Fitting a minibinder to a chitin-binding type-3 domain

A protein surface that mixes aromatic rings, aliphatic side chains, charges and exposed backbone poses a chemical problem: a partner must cover the nonpolar parts while compensating any polar groups it shields from water. The site considered here, on a chitin-binding type-3 domain-containing protein from Pseudomonadota, is such a surface.

Target sequence: MNLEELIAKTCVIGVSYFDTNGELMKQTQFAGQVLKVDAELGITVQLRHTDTSVQQADFIVPPNLDAWFKAPPGHYKHAPSGVDMENPDYLVTWNVYRTQENKPEGQHEWWEWVPNTERPQVGQDAGAG

Starting minibinder, 86 residues: MSLEELVYEAMKSSLAPDFKIEHEKIGNYLIFKAVAGDGYVDVIIEEVGGKYDLRQYSKARDDEDFDLMVSLQQQIDRLLKRAEKQ

Predicted starting complex, target first:
Amino acid sequence: MNLEELIAKTCVIGVSYFDTNGELMKQTQFAGQVLKVDAELGITVQLRHTDTSVQQADFIVPPNLDAWFKAPPGHYKHAPSGVDMENPDYLVTWNVYRTQENKPEGQHEWWEWVPNTERPQVGQDAGAG
Amino acid sequence: MSLEELVYEAMKSSLAPDFKIEHEKIGNYLIFKAVAGDGYVDVIIEEVGGKYDLRQYSKARDDEDFDLMVSLQQQIDRLLKRAEKQ
Repeated sequence: MNLEELIAKTCVIGVSYFDTNGELMKQTQFAGQVLKVDAELGITVQLRHTDTSVQQADFIVPPNLDAWFKAPPGHYKHAPSGVDMENPDYLVTWNVYRTQENKPEGQHEWWEWVPNTERPQVGQDAGAG
Repeated sequence: MSLEELVYEAMKSSLAPDFKIEHEKIGNYLIFKAVAGDGYVDVIIEEVGGKYDLRQYSKARDDEDFDLMVSLQQQIDRLLKRAEKQ
């Protein structure tokens, strides 16, 4: 699989955020469609939200394909996140770690993105295995 | 596009659409300030010897802003790394 194959494909994205102690802080899901890819700048996903009155910016993930897995057929739904997608092409998972920074200038923080390379389990409402 | 314009476009496309973004260049610094309500993102980029130092300060209004602000940091970092190779 190469980056260009992702253009126009649909996906459900899961992001897990971890604090400096390695403890899970937050988990987020998005549904969307890949608009463009760039090997240096990342993969741009146009987000789809079930509430059409919600305006969302594009969401960009790093260009590492190790986080991308073909989605089992199914209905992927998570109402709090506005995710409701039938048969997405891919599931995408990222682990994002808050790292410690030098702070002579205050509350600057840094986030490190690590692909989850294990085949993901299906989402909360997915019907596939 | 200049690096300043590329970072501006990344902020504009990545943050919620109600963020107002101002930017300026002062010497070897590029400075971006984005504000919506009580939420903000400040991006400060310093060029020294062909290298860029990125600092980002933010306050998210909600979980969605948080996700977008975290994603923005890695996008800007990659733009800077690409610029360093040129």

All the structures and outcomes below are computed predictions, and none has been checked by experiment. Each design is made from, and compared with, the best one so far, called the baseline. Changes are always in the binder.

1. Phe66Asp+Ser71Leu+Gln73Pro alters the binder's second helix. Phe66 lies against target Tyr17, Lys26 and Trp111, while Ser71 and Gln73 hydrogen-bond to the target's backbone. The variant is predicted to bind far less avidly than the baseline and is dropped. No reliable bound arrangement emerges. Replacing an aromatic ring with a charge, removing hydrogen bonds and putting proline in a helix could each contribute.

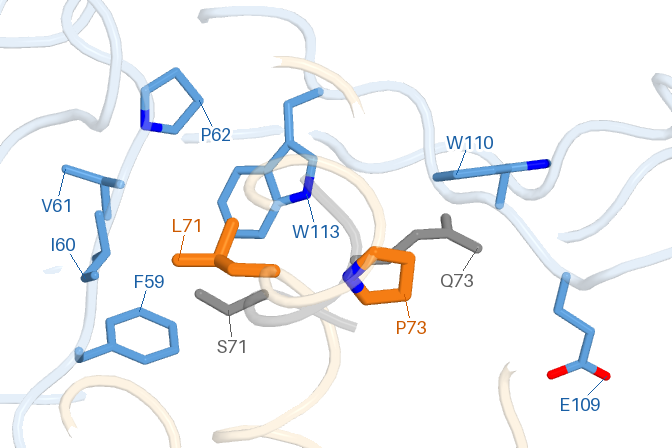
Ser71Leu and Gln73Pro, with old side chains in gray, new ones in orange, and target residues including Phe59, Ile60, Glu109 and Trp110 in blue. Dashes in these pictures mark polar contacts in a single prediction; some don't hold up in repeat predictions, and the text doesn't count them.

2. In Ser13Leu+Tyr57His+Arg78Ile, the original Ser13 has no steady partner, and Tyr57 touches target Gln107 and His108. Arg78 hydrogen-bonds to the backbone of target Glu40 and Leu41 and rests against Pro62 and Pro63. What these changes produce is much weaker predicted binding, so the baseline stays. Leu13 grazes target Ala57, His57 keeps His108, and Ile78 keeps only Leu41. Isoleucine's shorter reach is a plausible cause, though it is not isolated.

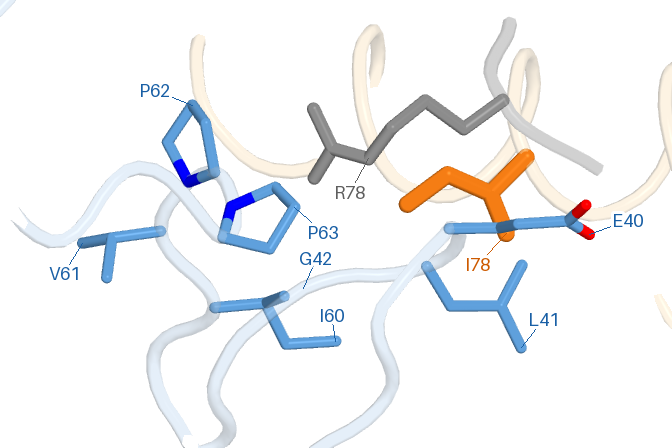
Arg78Ile beside target Glu40, Leu41, Pro62 and Pro63.

3. Pro17Lys+Leu54Phe changes a loop proline with no steady contact and a strand leucine that touches target Trp110. The modelled association is about as strong as in the baseline, which is retained. Lys17 brushes target Gln55, and binder Asp53 gains a salt bridge to target Lys103. Phe54 still meets Trp110, apparently offering little that leucine does not.

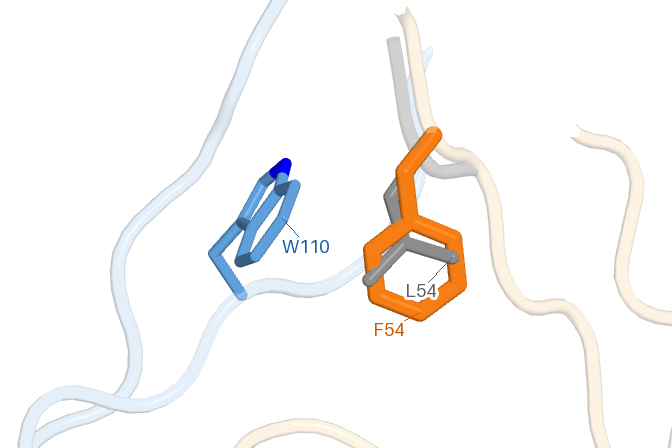
Leu54Phe with target Trp110.

4. Val70Lys+Arg82Lys+Lys85Arg returns to the second helix. Val70 sits among target Tyr17, Trp111 and Trp113, Arg82 touches target Glu40 and Leu41, and Lys85 pairs with that glutamate. My read is probably no real difference in predicted affinity, and nothing is kept. Lys82 and Arg85 both contact Glu40. Lys70 lies along target Tyr17 and Trp111 and forms a salt bridge with Glu109, so its hydrocarbon stem may stand in for valine.

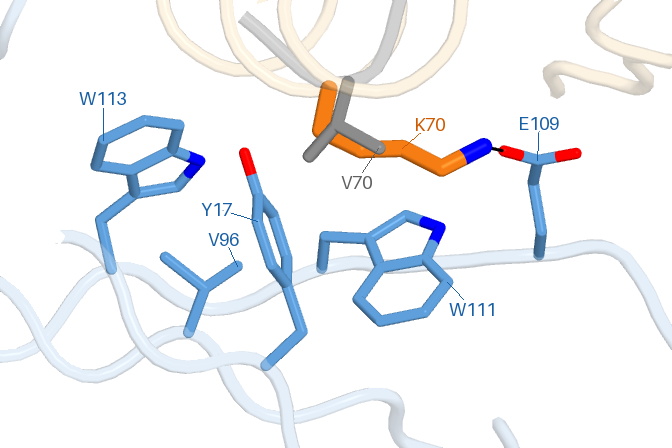
Val70Lys among target Tyr17, Glu109, Trp111 and Trp113.

5. Tyr57Arg+Arg78Lys replaces the tyrosine on target Gln107 and His108 and the arginine spanning target Glu40, Leu41, Pro62 and Pro63. The variant is expected to bind on par with the baseline, which stands. Arg57 touches only Gln107. Lys78 loses the backbone hydrogen bonds but still covers the leucine and both prolines, suggesting that a long, positive side chain matters more than those bonds.

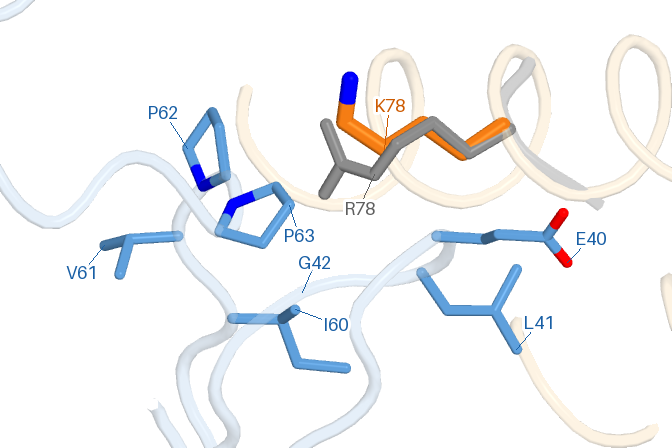
Arg78Lys beside target Glu40, Leu41, Pro62 and Pro63.

6. Gln56His changes a strand residue that only skims target His108 and Glu109. The variant is predicted to bind about as well as the baseline and is set aside. His56 makes a backbone-to-backbone hydrogen bond with target Glu109, an interaction that does not use the new ring.

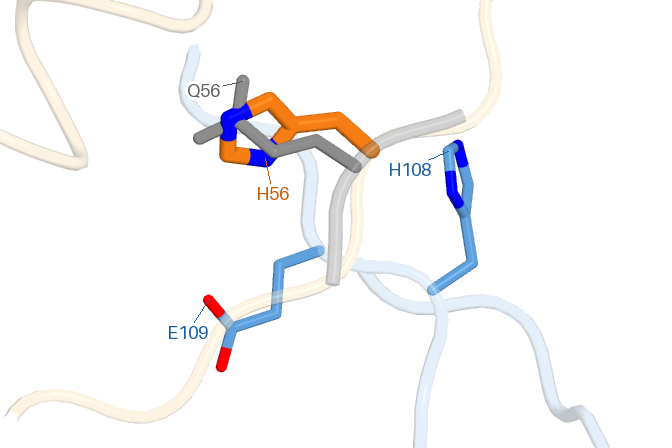
Gln56His near target His108 and Glu109.

7. Ser14Leu+Leu54Phe+Arg78Asn changes a serine grazing target Ile60, the leucine on target Trp110 and the arginine reaching from target Glu40 to Pro63. The computed result is much weaker binding, and the design is discarded. Leu14 settles against Ile60 and Phe54 keeps Trp110, but Asn78 touches only target Leu41. Since Phe54 is tolerated in design 3, suspicion again falls on a short, uncharged residue at 78, although Leu14 may contribute.

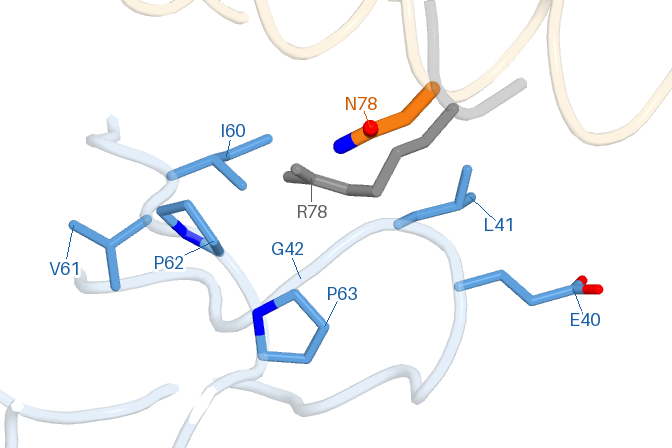
Arg78Asn beside target Glu40, Leu41, Pro62 and Pro63.

8. Glu64Asp shortens a second-helix acid in glancing contact with target Gln56. In this variant, modelled binding is about as strong as in the baseline, so glutamate stays. Asp64 has no steady partner, and there was probably little to lose.

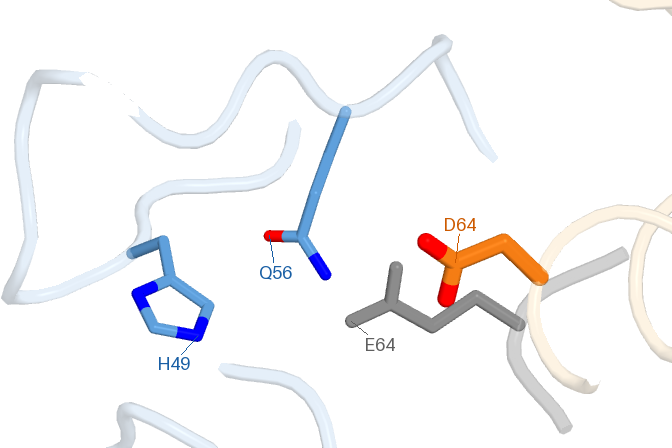
Glu64Asp with target His49 and Gln56.

9. Ser14Glu+Asp67Met+Leu79His involves both helices. Ser14 grazes target Ile60, and Leu79 touches target Leu41. Asp67 hydrogen-bonds to target Tyr17 and Thr28, pairs with Lys26 and contacts Phe30. I read the prediction as a large loss in affinity, leaving the baseline in place. Met67 keeps only Phe30, His79 still meets Leu41, and Glu14 skims target Ala57, Asp58 and Ile60. A poor fit for methionine or repulsion between Glu14 and Asp58 could be responsible, but the effects cannot be separated.

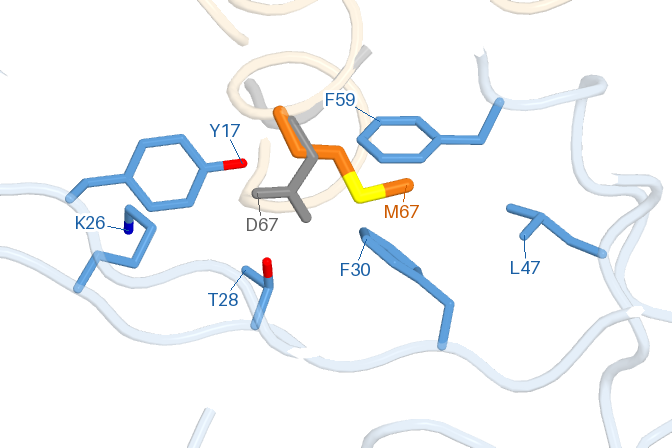
Asp67Met among target Tyr17, Lys26, Thr28 and Phe30.

10. Gln75His changes a second-helix residue resting on target Ile60. The variant is expected to show stronger binding and becomes the baseline. His75 touches the same isoleucine, while binder Tyr57 loses target Gln107. The gain belongs to this single change, but the contacts do not explain it. Perhaps a flat, less flexible ring fits isoleucine better.

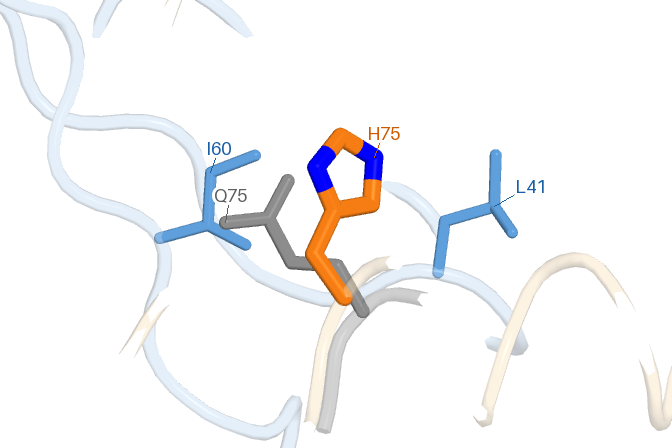
Gln75His near target Leu41 and Ile60.

11. Asp65Glu+Gln74Tyr stays on that helix. Asp65 has no steady contact, whereas Gln74 hydrogen-bonds to the backbone of target Ile60 and touches Pro62 and Trp113. The variant is predicted to bind more avidly than the baseline, and both changes carry forward. Tyr74 gives up the hydrogen bond and lies across target Ile60, Val61, Pro62 and Trp113. Binder Ser13 and Ser14 engage target Asp58, binder Glu64 bonds to target His49, and binder Arg78 leaves the two prolines. Because Glu65 still lacks a partner, the ring's nonpolar coverage is the likelier cause.

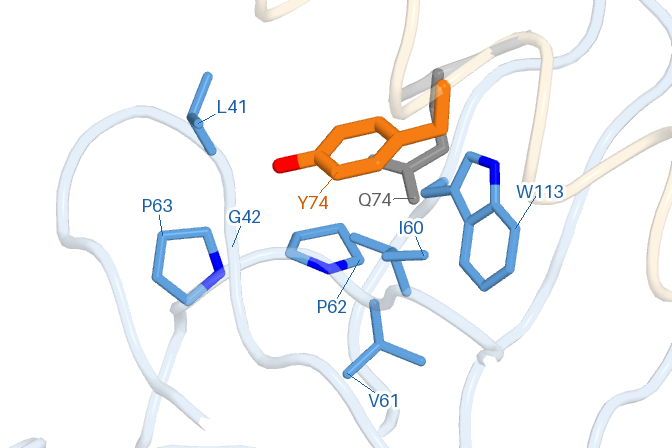
Gln74Tyr with target Ile60, Val61, Pro62 and Trp113.

12. Leu80Ser puts a small polar residue at a helix position with no steady target contact. What it produces is essentially unaltered predicted binding, and leucine is retained. Ser80 also stays clear of the target. Binder Gln56 and Ser58 gain hydrogen bonds to target Glu109, without evident benefit.

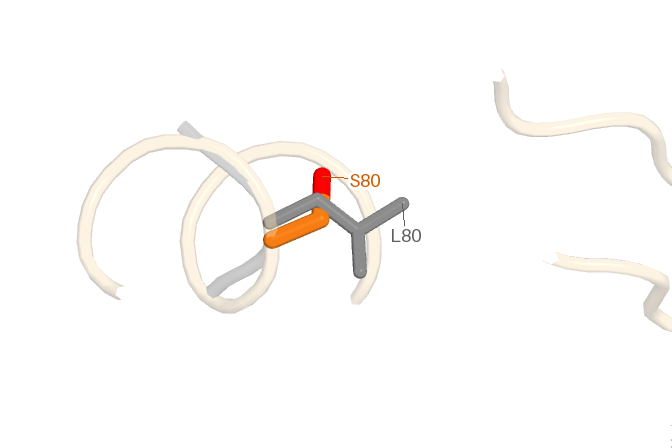
Leu80Ser, with no target residue near enough to draw.

13. Ser13Ala removes the hydroxyl from a first-helix residue that touches target Asp58 and shares a backbone-to-backbone hydrogen bond with it. The computed association is about as strong as in the baseline, which remains. Ala13 preserves both interactions, so the hydroxyl appears dispensable.

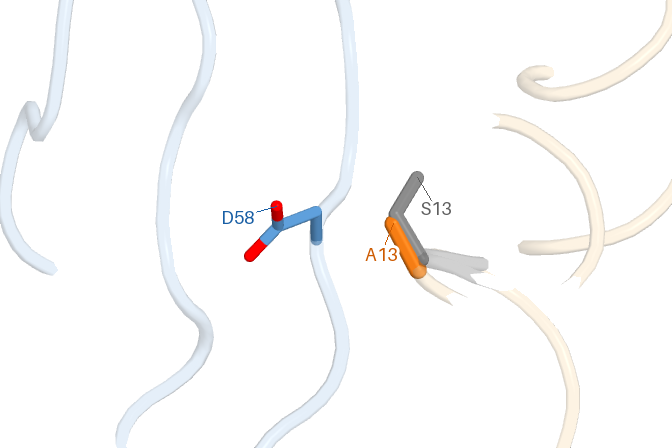
Ser13Ala beside target Asp58.

14. Leu54Val+Arg78Glu shortens the leucine on target Trp110 and reverses the charge of the arginine, which now contacts target Leu41 and the backbone of Glu40. My read is a loss in predicted affinity, so neither change is kept. Val54 merely brushes target His108, Glu78 retains only Leu41, and binder Arg82 loses its packing against Glu40. An acid near that target glutamate is plausibly repelled, though the valine may share responsibility.

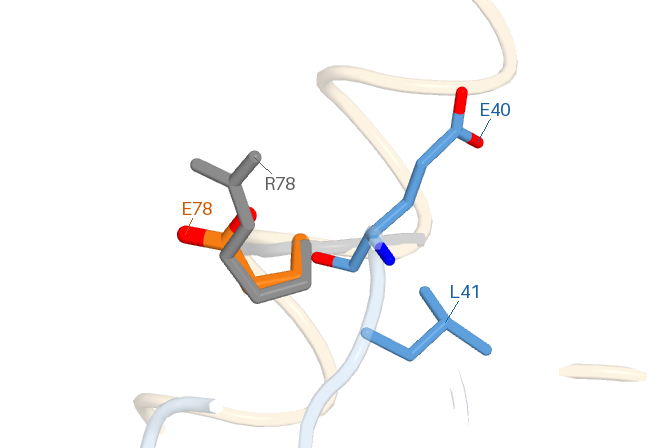
Arg78Glu beside target Glu40 and Leu41.

15. Pro17Leu+Leu54Ser+Tyr57Ser replaces residues that now touch target Gln55, Trp110 and His108, respectively. The variant is expected to show binding on par with the baseline and is not adopted. Ser54 only grazes the target and Ser57 loses steady contact, while binder Leu15 and Leu17 hydrogen-bond through their backbones to Gln55. Either the two strand side chains contribute little, or the new bonds offset their loss.

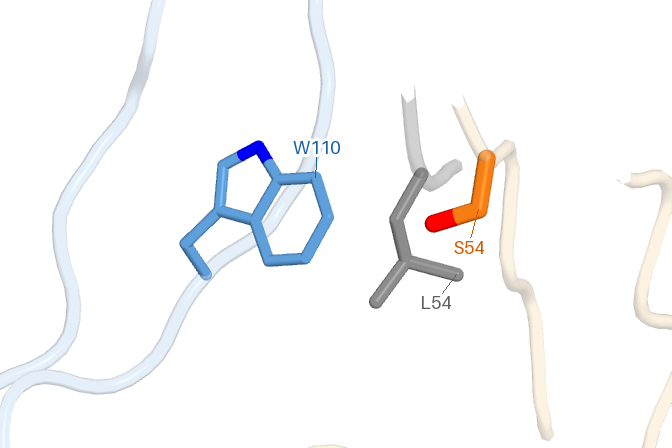
Leu54Ser with target Trp110.

16. Glu64Thr+Asp67Gly+Leu79Met removes two acids: Glu64 hydrogen-bonds to target His49, and Asp67 contacts target Tyr17, Lys26, Thr28 and Phe30. Leu79 rests on target Leu41. The variant is predicted to bind more avidly and becomes the baseline. Thr64 meets target Phe30 and Val54, while Gly67 and Met79 make only faint contacts. Binder Leu68 gains target Leu47 and Val54, and binder Asp63 takes over the salt bridge to Lys26. Smaller, uncharged residues may let the helix settle onto this nonpolar patch, despite glycine's usual cost in a helix, but no single change can be credited.

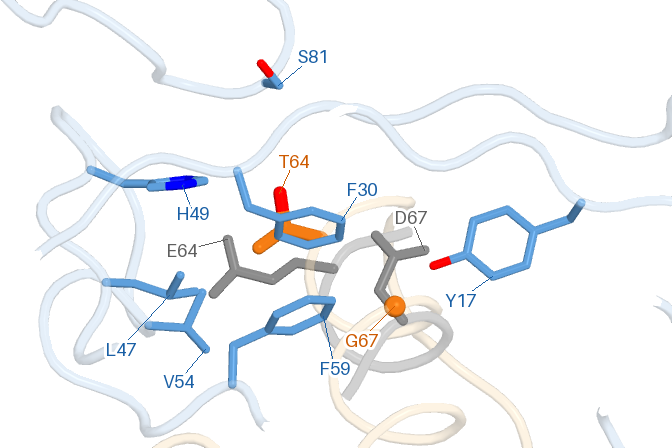
Asp67Gly and Glu64Thr with target Tyr17, Phe30, His49, Val54 and Phe59.

17. Arg82Ile replaces an arginine that now forms salt bridges with target Asp38 and Glu40 and touches Leu41. The modelled result is roughly unaltered binding, and arginine stays. Ile82 lies against Glu40 and Leu41, and binder Tyr74 and His75 gain contacts with that leucine. These may compensate, or the salt bridges may be worth little in competition with water.

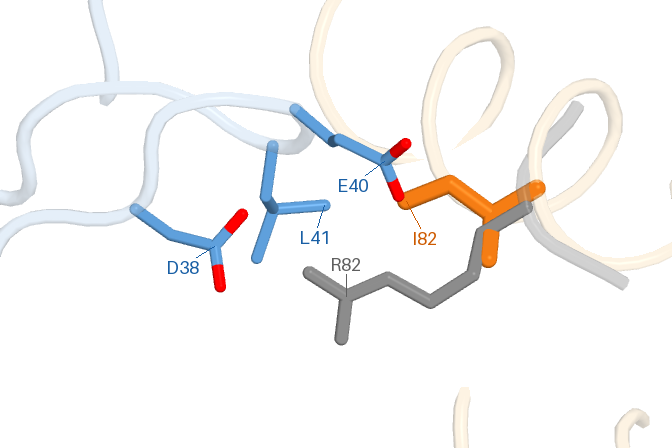
Arg82Ile near target Asp38, Glu40 and Leu41.

The best overall is design 16, which carries Glu64Thr+Asp65Glu+Asp67Gly+Gln74Tyr+Gln75His+Leu79Met and is predicted to bind far better than the start.

Final sequence: MSLEELVYEAMKSSLAPDFKIEHEKIGNYLIFKAVAGDGYVDVIIEEVGGKYDLRQYSKARDDTEFGLMVSLQYHIDRMLKRAEKQ

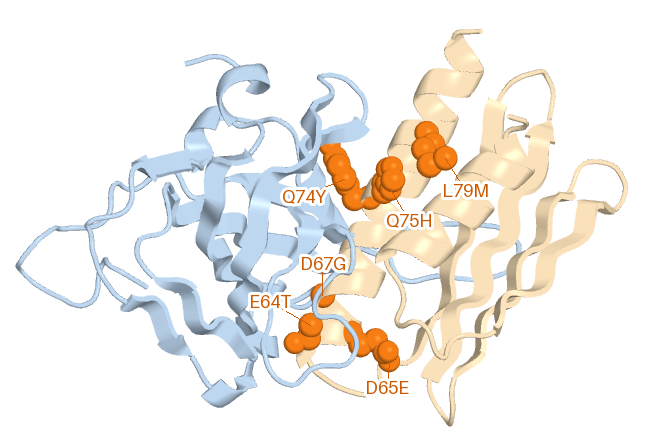
The final complex, with the target in pale blue, the binder in pale orange and side chains that differ from the start as orange spheres.

The predictions favor an interface carried by the binder's second helix. Phe66, Leu68 and Val70 cover the target's aromatic and aliphatic residues, while polar Ser71 and Gln73 bond to its backbone. Histidine is favored at 75, against target Ile60, and is the only gain traced to one change. From combined changes, the predictions also favor an aromatic ring at 74 and small, uncharged residues at 64 and 67, with Asp63 pairing with target Lys26. Position 78 appears to want a long, positive side chain, either arginine or lysine.

Binder positions 54, 56, 57, 80 and 82 look more permissive. The choices to avoid, all inferred from combined changes, are short or acidic residues at 78, methionine at 67 together with glutamate at 14 and histidine at 79, and disrupting Phe66, Ser71 and Gln73 at once.